# Fitting an antibody to a VapC45 PIN-like domain-containing protein

How can a binder cover exposed hydrophobic side chains when charged groups lie all around them? This site on a VapC45 PIN-like domain-containing protein from Caudoviricetes mixes isoleucines and leucines with aspartates and arginines across its strands and loops. Burying a greasy surface is generally favorable, but taking water from a charge is costly unless a polar partner replaces it.

Target sequence: MARHRQKPDLVDARQFTGGHENAEALLIWLKSKGCDADWVDNQSVLDIHLVERLQFIAPGSESIIRSAYRKDWIVLKGTNNWRIFSDRSFRERFEKI

Starting antibody Fv: VH: EVQLVESGAEVKKPGSSVKVSCKASGGTFKFYAISWVRQAPGQGLEWMGRILRYSGTARYAQKFQGRVTITADESTSTAYMELSSLRSEDTAVYYCARNEHYGDIDIMAYWGQGTTVTVSS VL: QSALTQPASVSGSLGQSVTISCTGTSSDIGDYDYVSWYQQHPGKAPNLMIYDDLRASGVSNRFSGSKSGNTASLTISGLQAEDEADYYCSSSDDDGKYVFGGGTKLTVL

Predicted starting complex, target first:
């Protein structure tokens, strides 16, 4: 009986680190995949819900809003399977090849 | 600061309709949603539906499908919930809530003060 | 869409811990299904406490959330009088629809 190993799942993963240069690069990438995306550049010490984030809606999923905060990873599996992970969760689940 | 202010209390007869407004201020950005949740006296929370500001796309709980219409007016930052064919069991406090999104998690982070709707003959 | 089942009431003494359960009636509560918890005092709007296993801004670390299999749990340690309230779990589906559990009245003895 010959043994086989399951091929690893590969993803395109990019970290939101904040700031104009990083945010613009991520917006270009997300839009290139058909997402509608926006960068929220506001910061508030009084309301954490107004802190810097990158938001998007994937094609075909108009009812689902996704938001990446600083250090979060935006992960694409295949053509349209999107997930967001905290930096800690991402490092626990994924490795760079 | 995000604030949601709802319209005033309503007294309605069975068979009529009610339209409750929810004016949002603060925290303006491209993507957010408004949910409507009701609570009958002594009962639990009941999600009715929501609308995404950007697309105008609404989703409704199956129980209310066909009786509820949720809309938004972008020029006034106001969402509306209209419930038709009212019955006594529709007597409740009606809340609007603004959904927020953390990663893939969808929550109702900000709530209006509630609008009491009383349906009686 | 699945119903979420909560006990109608729980009680605990000041300074002790209580746990409130939230069980899906299908297998909807899994690895990527997020459960949130809301607190409601009488006459007030609900207030977000927990989303998944994270605390909302300003929520005491006495509140924690966890999930195992098809059951999510809210644990409140060091019970205080102001913790006496109704507590609701909630979940959303991949079509943007939402559901609340039936609610649990917490009595602090």
């Amino acid at each position: 009986m010959a043994r086989h190993r399951q091929k690893p799942d590969l993803v395109d993963a990019r970290q939101f680190t904040g700031g104009h240069e990083n945010a613009e690069a991520l917006l270009i990438w997300l839009k290139s995949k058909g997402c509608d995306a926006d960068w929220v550049d506001n910061q508030s010490v009084l309301d954490i819900h107004l802190v810097e984030r990158l938001q998007f809606i994937a094609p075909g999923s108009e009812s689902i809003i996704r938001s990446a905060y600083r250090k979060d990873w935006i992960v694409l599996k295949g053509t349209n399977n999107w997930r967001i992970f905290s930096d800690r969760s991402f490092r626990e689940r994924f490795e760079k090849i | 600061e995000v604030q949601l202010v709802e319209s005033g209390a309503e007294v309605k007869k069975p068979g009529s309709s009610v339209k409750v407004s929810c004016k949002a201020s603060g925290g303006t950005f491209k993507f957010y949603a408004i949910s409507w949740v009701r609570q009958a006296p002594g009962q639990g929370l009941e999600w009715m539906g929501r609308i995404l500001r950007y697309s105008g796309t609404a989703r409704y709980a199956q129980k209310f499908q066909g009786r509820v219409t949720i809309t938004a007016d972008e020029s006034t930052s106001t969402a509306y919930m209209e419930l038709s064919s009212l019955r006594s069991e529709d007597t409740a406090v009606y809340y609007c809530a603004r959904n927020e999104h953390y990663g893939d998690i969808d929550i109702m982070a900000y709530w209006g003060q509630g609008t009491t709707v009383t349906v009686s003959s | 869409q699945s119903a979420l089942t909560q006990p109608a009431s729980v009680s605990g003494s000041l300074g002790q811990s209580v746990t409130i359960s939230c069980t899906g009636t299908s297998s909807d509560i899994g690895d990527y299904d997020y459960v949130s918890w809301y607190q409601q005092h009488p006459g007030k709007a609900p207030n977000l406490m927990i989303y998944d296993d994270l605390r909302a801004s300003g929520v005491s670390n006495r509140f924690s959330g966890s999930k195992s299999g098809n059951t999510a749990s809210l644990t409140i340690s060091g019970l205080q009088a102001e913790d006496e309230a109704d507590y609701y779990c909630s979940s959303s589906d991949d079509d943007g629809k939402y559901v609340f559990g039936g609610g649990t009245k917490l009595t602090v003895l």

All structures here, and all gains or losses in binding, come from computation and were not measured. The prefixes H: and L: mark the antibody's heavy and light chains, each numbered sequentially, and residues without a prefix belong to the target. Each trial alters the current lead, meaning the best design so far, and is compared with it.

## 1. What comes of changing H:phenylalanine 29 to leucine and L:tyrosine 98 to phenylalanine?

Predicted affinity increases, and the variant becomes the current lead. H:Leu29 rests against Val40 as the phenylalanine did, while the backbone of nearby H:Phe31 gains a hydrogen bond to Gln55. Neither residue at L:98 keeps a steady target contact. The smaller leucine may let its loop settle better, though the two changes share the credit.

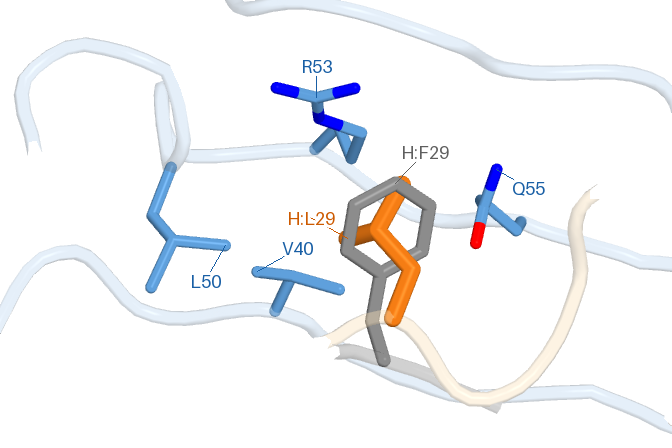
H:phenylalanine 29 to leucine, with the old side chain gray, the new one orange, and target residues Val40, Leu50, Arg53 and Gln55 blue. In every panel, a dashed line is a polar contact in that particular model; the text counts only contacts that most of the models share.

## 2. How does the design respond to changing H:lysine 30 to serine and H:tyrosine 32 to asparagine?

Computed binding goes down sharply, and the pair is discarded. H:Lys30 forms a salt bridge with Asp36 and lies against Asp38, whereas H:Tyr32 only grazes Ile65. The variant cannot be placed reliably on the target. Removing a positive charge from this acidic patch is a plausible cause.

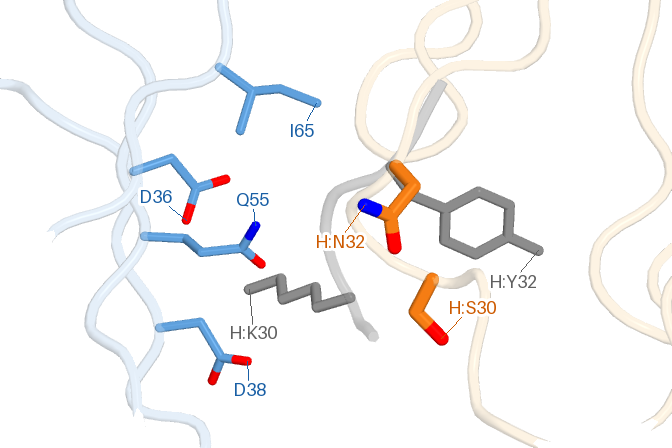
H:lysine 30 to serine and H:tyrosine 32 to asparagine, overlaid on the earlier pose with Asp36, Asp38, Gln55 and Ile65.

## 3. What follows from changing H:histidine 101 to phenylalanine and H:tyrosine 102 to leucine?

The pair is predicted to impair binding, so the current lead stays. The new side chains still meet Ile65 and Tyr69, respectively. The backbone at H:101 keeps its hydrogen bond to Ser67 but loses the one to Tyr69, suggesting that the loop sits less well despite similar packing.

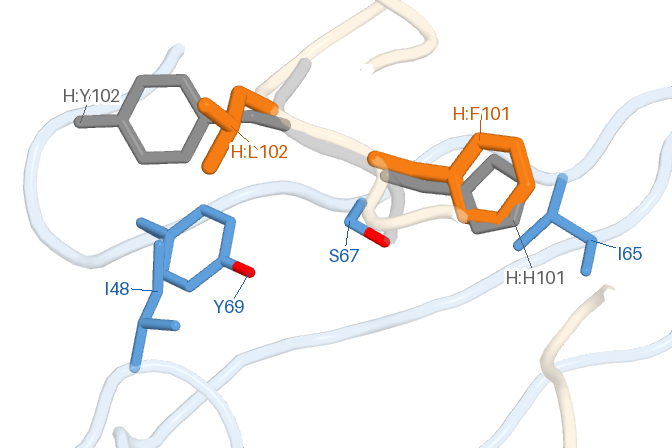
H:histidine 101 to phenylalanine and H:tyrosine 102 to leucine, near Ile48, Ile65, Ser67 and Tyr69.

## 4. What about H:phenylalanine 31 to tyrosine with L:aspartate 95 to phenylalanine?

By the model, this variant is less likely to bind, and it is dropped. H:Tyr31 covers the same patch as the phenylalanine and hydrogen-bonds to the backbone of Ala37, but its own backbone bond to Gln55 is gone. L:Phe95 merely brushes Ser63 and Ile64, giving up a backbone hydrogen bond to Ser63.

Elsewhere, H:Asp104 stops packing against Arg83 and Ile84. New heavy-chain contacts with Ser44, Val45 and Leu46 apparently fail to repay these losses.

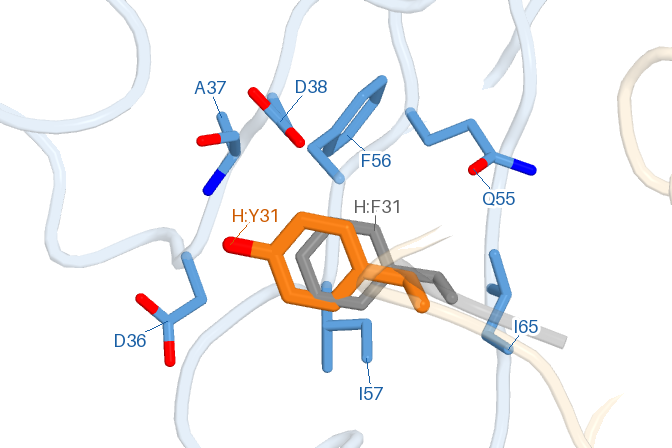
H:phenylalanine 31 to tyrosine, beside Asp36, Ala37, Asp38, Gln55, Ile57 and Ile65.

## 5. Where does changing H:arginine 59 to histidine and L:aspartate 95 to leucine take the design?

Predicted affinity decreases greatly, and neither change is kept. Both original residues meet Ser63, H:Arg59 by packing and L:Asp95 through a backbone hydrogen bond. Disturbing both may loosen the hold on this target loop, but there is no trustworthy pose to confirm it.

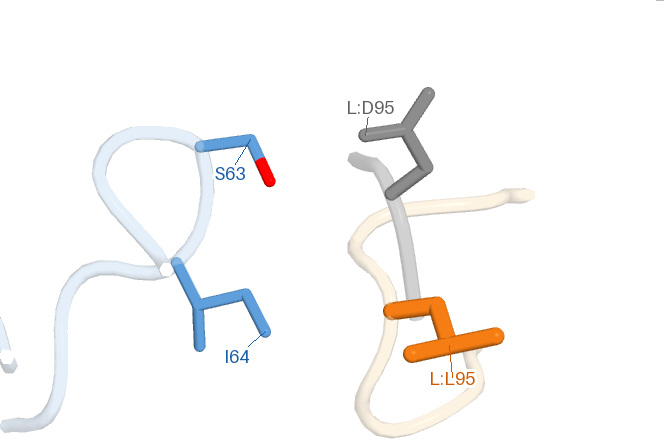
L:aspartate 95 to leucine, next to Ser63 and Ile64.

## 6. What is the effect of H:glycine 103 to leucine with H:tyrosine 110 to phenylalanine?

The model finds binding far less likely, leaving the current lead in place. H:Gly103 pairs backbone to backbone with Ser67, and H:Tyr110 hydrogen-bonds to His49. The variant's position is uncertain, but leucine could crowd the close backbone approach, and phenylalanine lacks tyrosine's hydrogen-bonding hydroxyl.

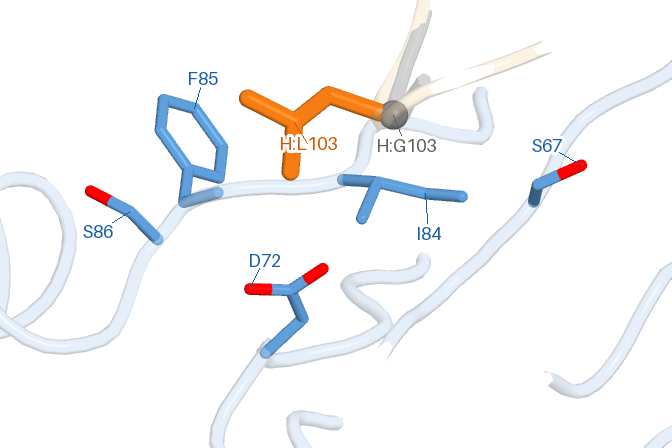
H:glycine 103 to leucine, with Ser67, Asp72, Ile84, Phe85 and Ser86.

## 7. How do H:leucine 52 to phenylalanine and H:histidine 101 to glutamine fare together?

They are predicted to impair binding severely and are set aside. In the current lead, both positions press against Ile65, with H:Leu52 also touching Ser63 and the H:His101 backbone bonding to Ser67 and Tyr69. No dependable complex emerges for the variant. Adding a ring at one position while removing one at the other may spoil the fit around Ile65.

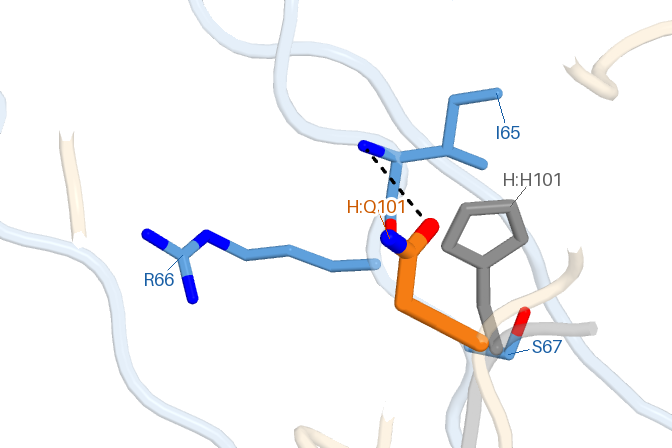
H:histidine 101 to glutamine, alongside Ile65, Arg66 and Ser67.

## 8. What happens on changing H:arginine 59 to asparagine and H:tyrosine 102 to glutamate?

Computed binding falls steeply, so the current lead is retained. The original side chains lie against Ser63 and Tyr69, respectively, and their replacements cannot be located with confidence. Asparagine may be too short to reach, while glutamate offers a charge where the ring of Tyr69 probably prefers a nonpolar neighbor.

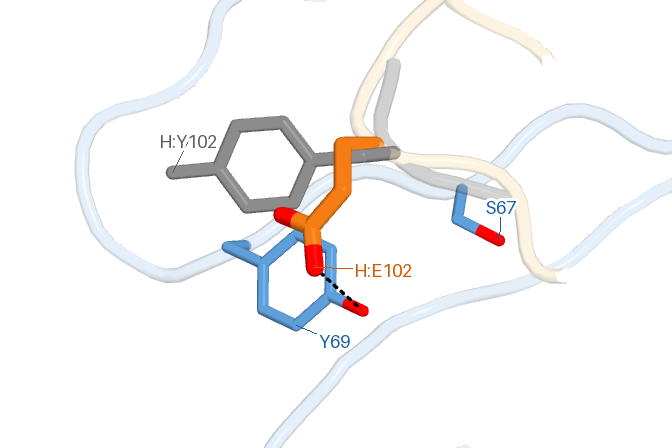
H:tyrosine 102 to glutamate, near Ser67 and Tyr69.

## 9. What results from H:arginine 50 to isoleucine with L:aspartate 94 to serine?

Predicted affinity decreases, and the changes go no further. H:Arg50 donates a hydrogen bond to the Ser63 backbone, which an isoleucine side chain cannot do. L:Asp94 only skims Ile64. Neither replacement holds a lasting contact, and the lost hydrogen bond seems the likelier cost.

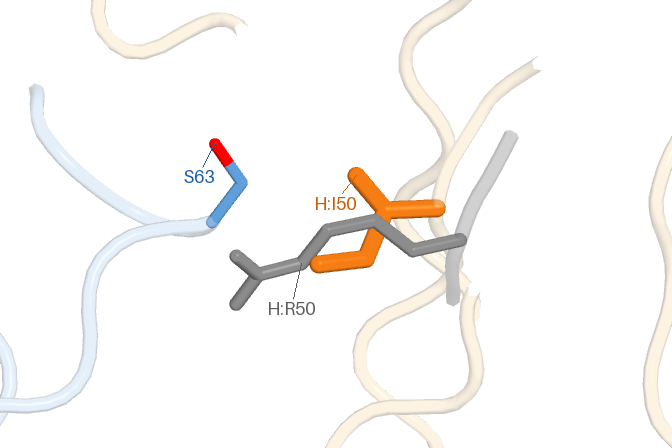
H:arginine 50 to isoleucine, shown with Ser63.

## 10. What about H:leucine 29 to phenylalanine with H:glutamate 100 to aspartate?

Computed binding goes down, and the current lead stands. H:Glu100 forms a salt bridge with Arg53 that aspartate, equally charged but one carbon shorter, does not maintain. The restored H:Phe29 no longer stays against Val40, and H:Phe31 loses its backbone bond to Gln55. L:Tyr32 gains contact with Arg93, apparently without compensating. Reach may matter at H:100, although this pair does not isolate it.

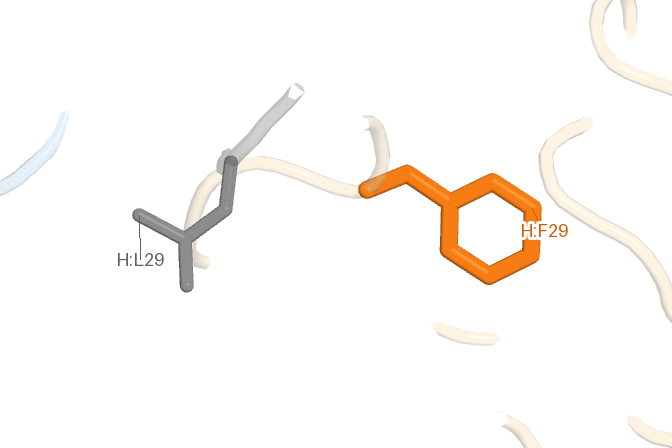
H:leucine 29 to phenylalanine, with the old binder overlaid on the new pose and no target residue near enough to draw.

## 11. How does the design take H:glycine 103 to proline with H:tyrosine 110 to phenylalanine?

It is far less likely to bind, by the model, and the pair is dropped. Proline has no backbone NH and restricts the loop's shape, either of which could disrupt glycine's pairing with Ser67. No convincing pose is found. Because trial 6 also removes the H:Tyr110 hydroxyl, the hydrogen bond to His49 remains an alternative explanation for both results.

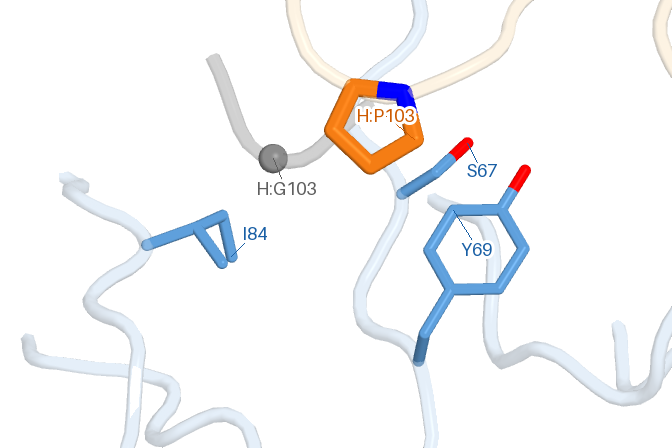
H:glycine 103 to proline, beside Ser67, Tyr69 and Ile84.

## 12. What comes of H:glutamate 100 to tryptophan with H:histidine 101 to tyrosine?

A large decrease in predicted affinity rules this pair out. Tryptophan cannot replace the salt bridge to Arg53, and adjacent larger rings may displace the backbone that bonds to Ser67 and Tyr69. This reasoning rests on the old contacts, since the new complex is unresolved.

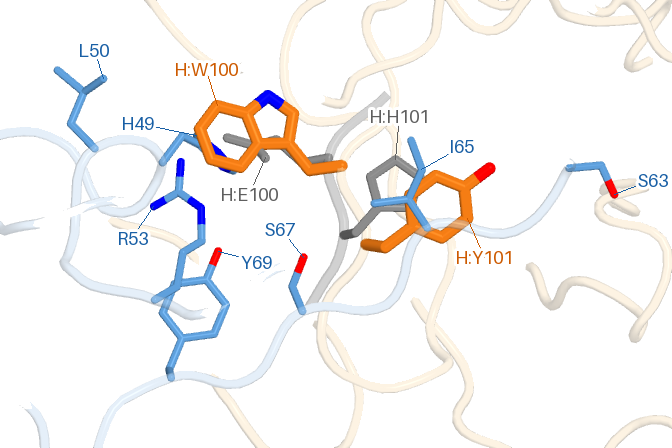
H:glutamate 100 to tryptophan and H:histidine 101 to tyrosine, among His49, Arg53, Ile65, Ser67 and Tyr69.

## 13. What follows from changing H:tyrosine 54 to serine and H:tyrosine 102 to isoleucine?

The pair is predicted to improve binding, and both changes enter the current lead. H:Ile102 preserves the packing against Tyr69 with a compact nonpolar side chain. H:Ser54 gives up tyrosine's hydrogen bond and packing with Asp36 and only just reaches Ile57. The H:Phe31 backbone bond to Gln55 also disappears, so the contacts do not explain the gain.

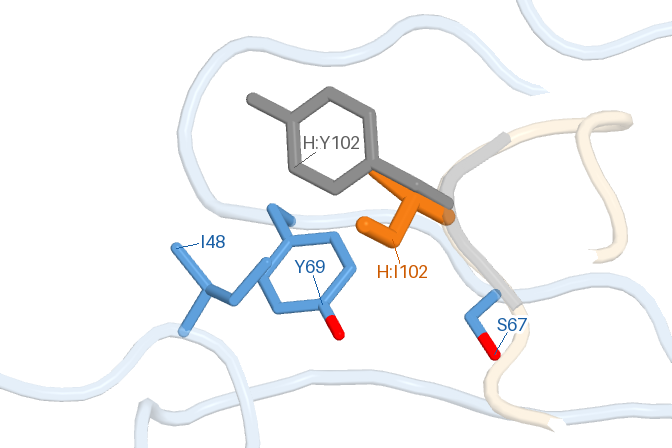
H:tyrosine 102 to isoleucine, with Ile48, Ser67 and Tyr69.

## 14. What is the effect of H:phenylalanine 31 to leucine with H:arginine 50 to tyrosine?

Computed binding drops far below that of the current lead, which stays. H:Phe31 spreads across Asp36, Ala37, Asp38, Gln55, Ile57 and Ile65, a surface that leucine may cover poorly. Tyrosine may also miss arginine's hydrogen bond to the Ser63 backbone. The variant has no reliable placement, and either change could be responsible.

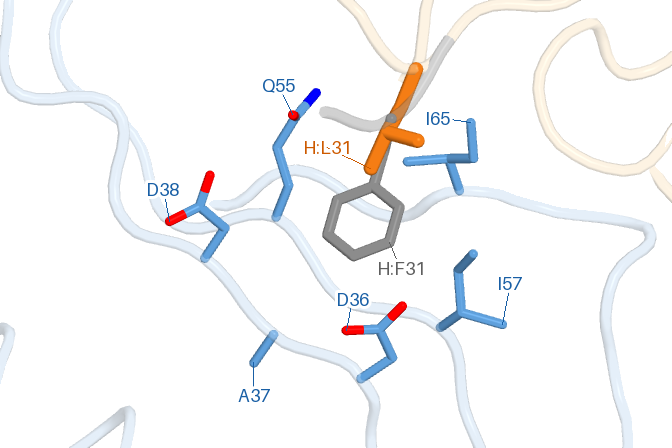
H:phenylalanine 31 to leucine, amid Asp36, Ala37, Asp38, Gln55, Ile57 and Ile65.

## 15. How do H:lysine 30 to asparagine and H:tyrosine 110 to glutamine fare?

Predicted affinity decreases sharply, and neither is adopted. Asparagine removes the charge that pairs with Asp36, while glutamine removes the ring now resting against His49. The new arrangement is uncertain. Together with trial 2, this suggests a need for positive charge at H:30, though lysine is not replaced alone in either.

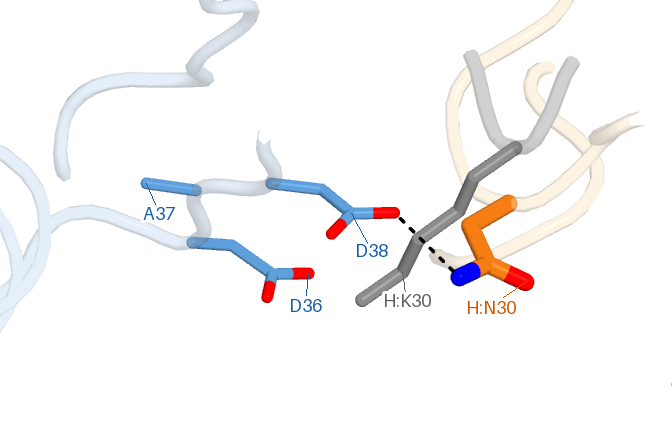
H:lysine 30 to asparagine, near Asp36, Ala37 and Asp38.

## 16. What happens with H:histidine 101 to leucine and L:glycine 96 to threonine?

Binding becomes much less likely in the model, so the current lead is unchanged. H:His101 sits against Ile65 with its backbone bonded to Ser67, and L:Gly96 lightly touches Ser63 and Ile64. No clear pose emerges. Leucine may fit less well than the flat histidine ring, or threonine may strain a loop that relies on glycine's flexibility.

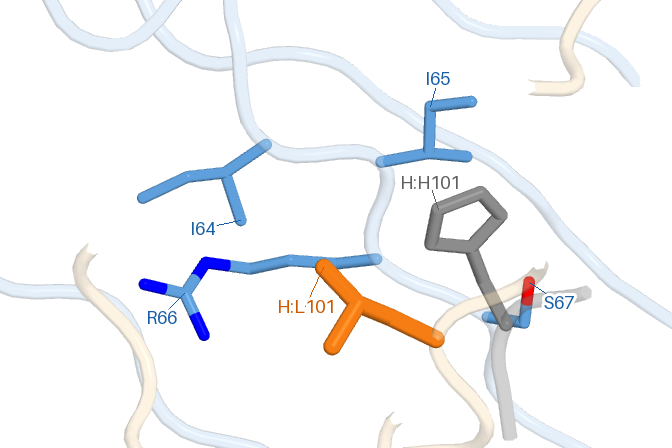
H:histidine 101 to leucine, alongside Ile64, Ile65, Arg66 and Ser67.

## 17. What results from changing H:tyrosine 32 to leucine and H:alanine 33 to valine?

Computed binding goes up, making this variant the current lead. H:Leu32 loses tyrosine's faint contact with Ile65, and H:Val33 grazes that residue much as alanine did.

The larger differences lie elsewhere. H:Arg59 leaves Ser63 for a salt bridge with Glu62, while H:Leu52 comes off Ile65 and H:Thr57 off Glu62. H:Arg98 also ends up near the like-charged Arg53. The changes may act indirectly by resettling the loops, with the new salt bridge outweighing these costs.

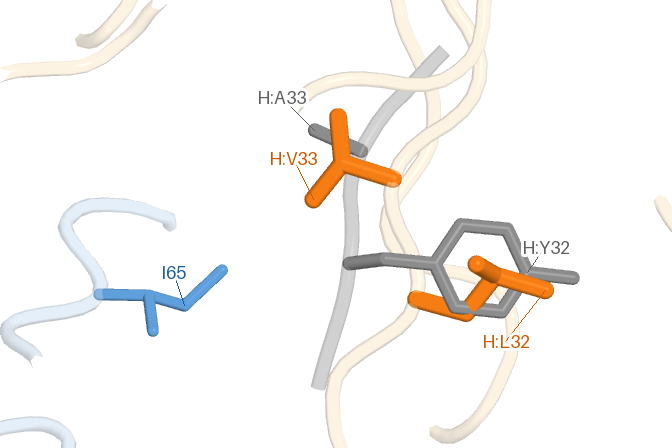
H:tyrosine 32 to leucine and H:alanine 33 to valine, shown with Ile65.

## 18. How does the design respond to H:arginine 98 to histidine with H:isoleucine 102 to lysine?

These changes are predicted to impair binding and are not kept. Histidine removes the close approach of like charges at Arg53, but also forfeits the salt bridge between H:Arg98 and Asp47. H:Lys102 only brushes Ser67 and Tyr69, where isoleucine packed against the tyrosine. Any relief from repulsion seems too small to cover the losses.

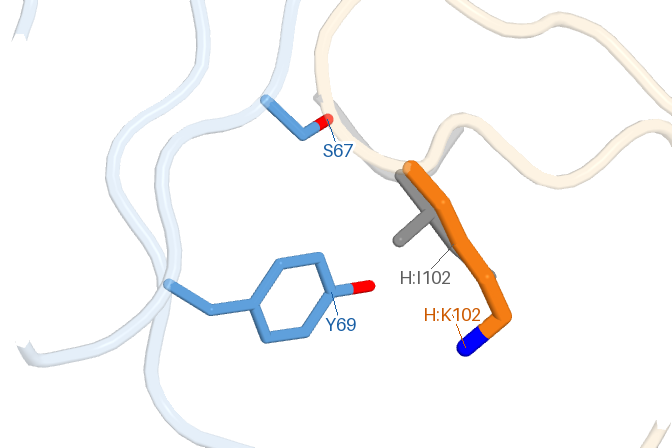
H:isoleucine 102 to lysine, next to Ser67 and Tyr69.

## What this target wants from a binder

The best design comes from trial 17 and carries H:Leu29, H:Leu32, H:Val33, H:Ser54, H:Ile102 and L:Phe98. By the model, it is far more likely to bind than the starting antibody, and its interface is predicted with confidence.

Final sequence: VH: EVQLVESGAEVKKPGSSVKVSCKASGGTLKFLVISWVRQAPGQGLEWMGRILRSSGTARYAQKFQGRVTITADESTSTAYMELSSLRSEDTAVYYCARNEHIGDIDIMAYWGQGTTVTVSS VL: QSALTQPASVSGSLGQSVTISCTGTSSDIGDYDYVSWYQQHPGKAPNLMIYDDLRASGVSNRFSGSKSGNTASLTISGLQAEDEADYYCSSSDDDGKFVFGGGTKLTVL

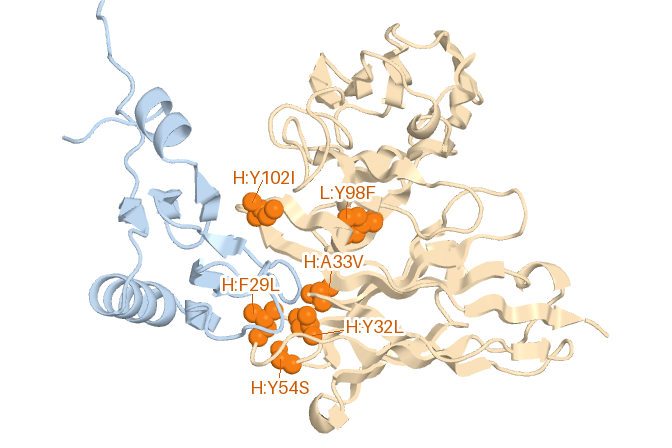
The whole final complex, with the target pale blue, the binder pale orange, and side chains that differ from the start as orange spheres.

The predictions favor nonpolar packing supported by well-placed charges, although paired changes leave each individual preference an inference. The packing comes from phenylalanine at H:31 over the strand surface and Ile65, leucine at H:29 against Val40 and Leu50, isoleucine at H:102 against Tyr69, and tyrosine at H:110 against His49.

Around these, the favored design meets acids with long basic side chains: H:Lys30 with Asp36, H:Arg59 with Glu62, and H:Arg98 with Asp47. In return, H:Glu100 reaches Arg53, and the untested H:Asp104 pairs with Arg66 while contacting Arg83 and Ile84. Backbone hydrogen bonds complete the fit, favoring histidine at H:101 and glycine at H:103 along the Ser67 segment, and arginine at H:50 as a donor to Ser63.

The predictions argue against neutralizing or shortening the salt-bridge partners, replacing H:Phe31 or H:His101, putting a charge at H:102, crowding or stiffening H:103, and making L:95 hydrophobic. They favor modest, uncharged substitutions beside these anchoring residues.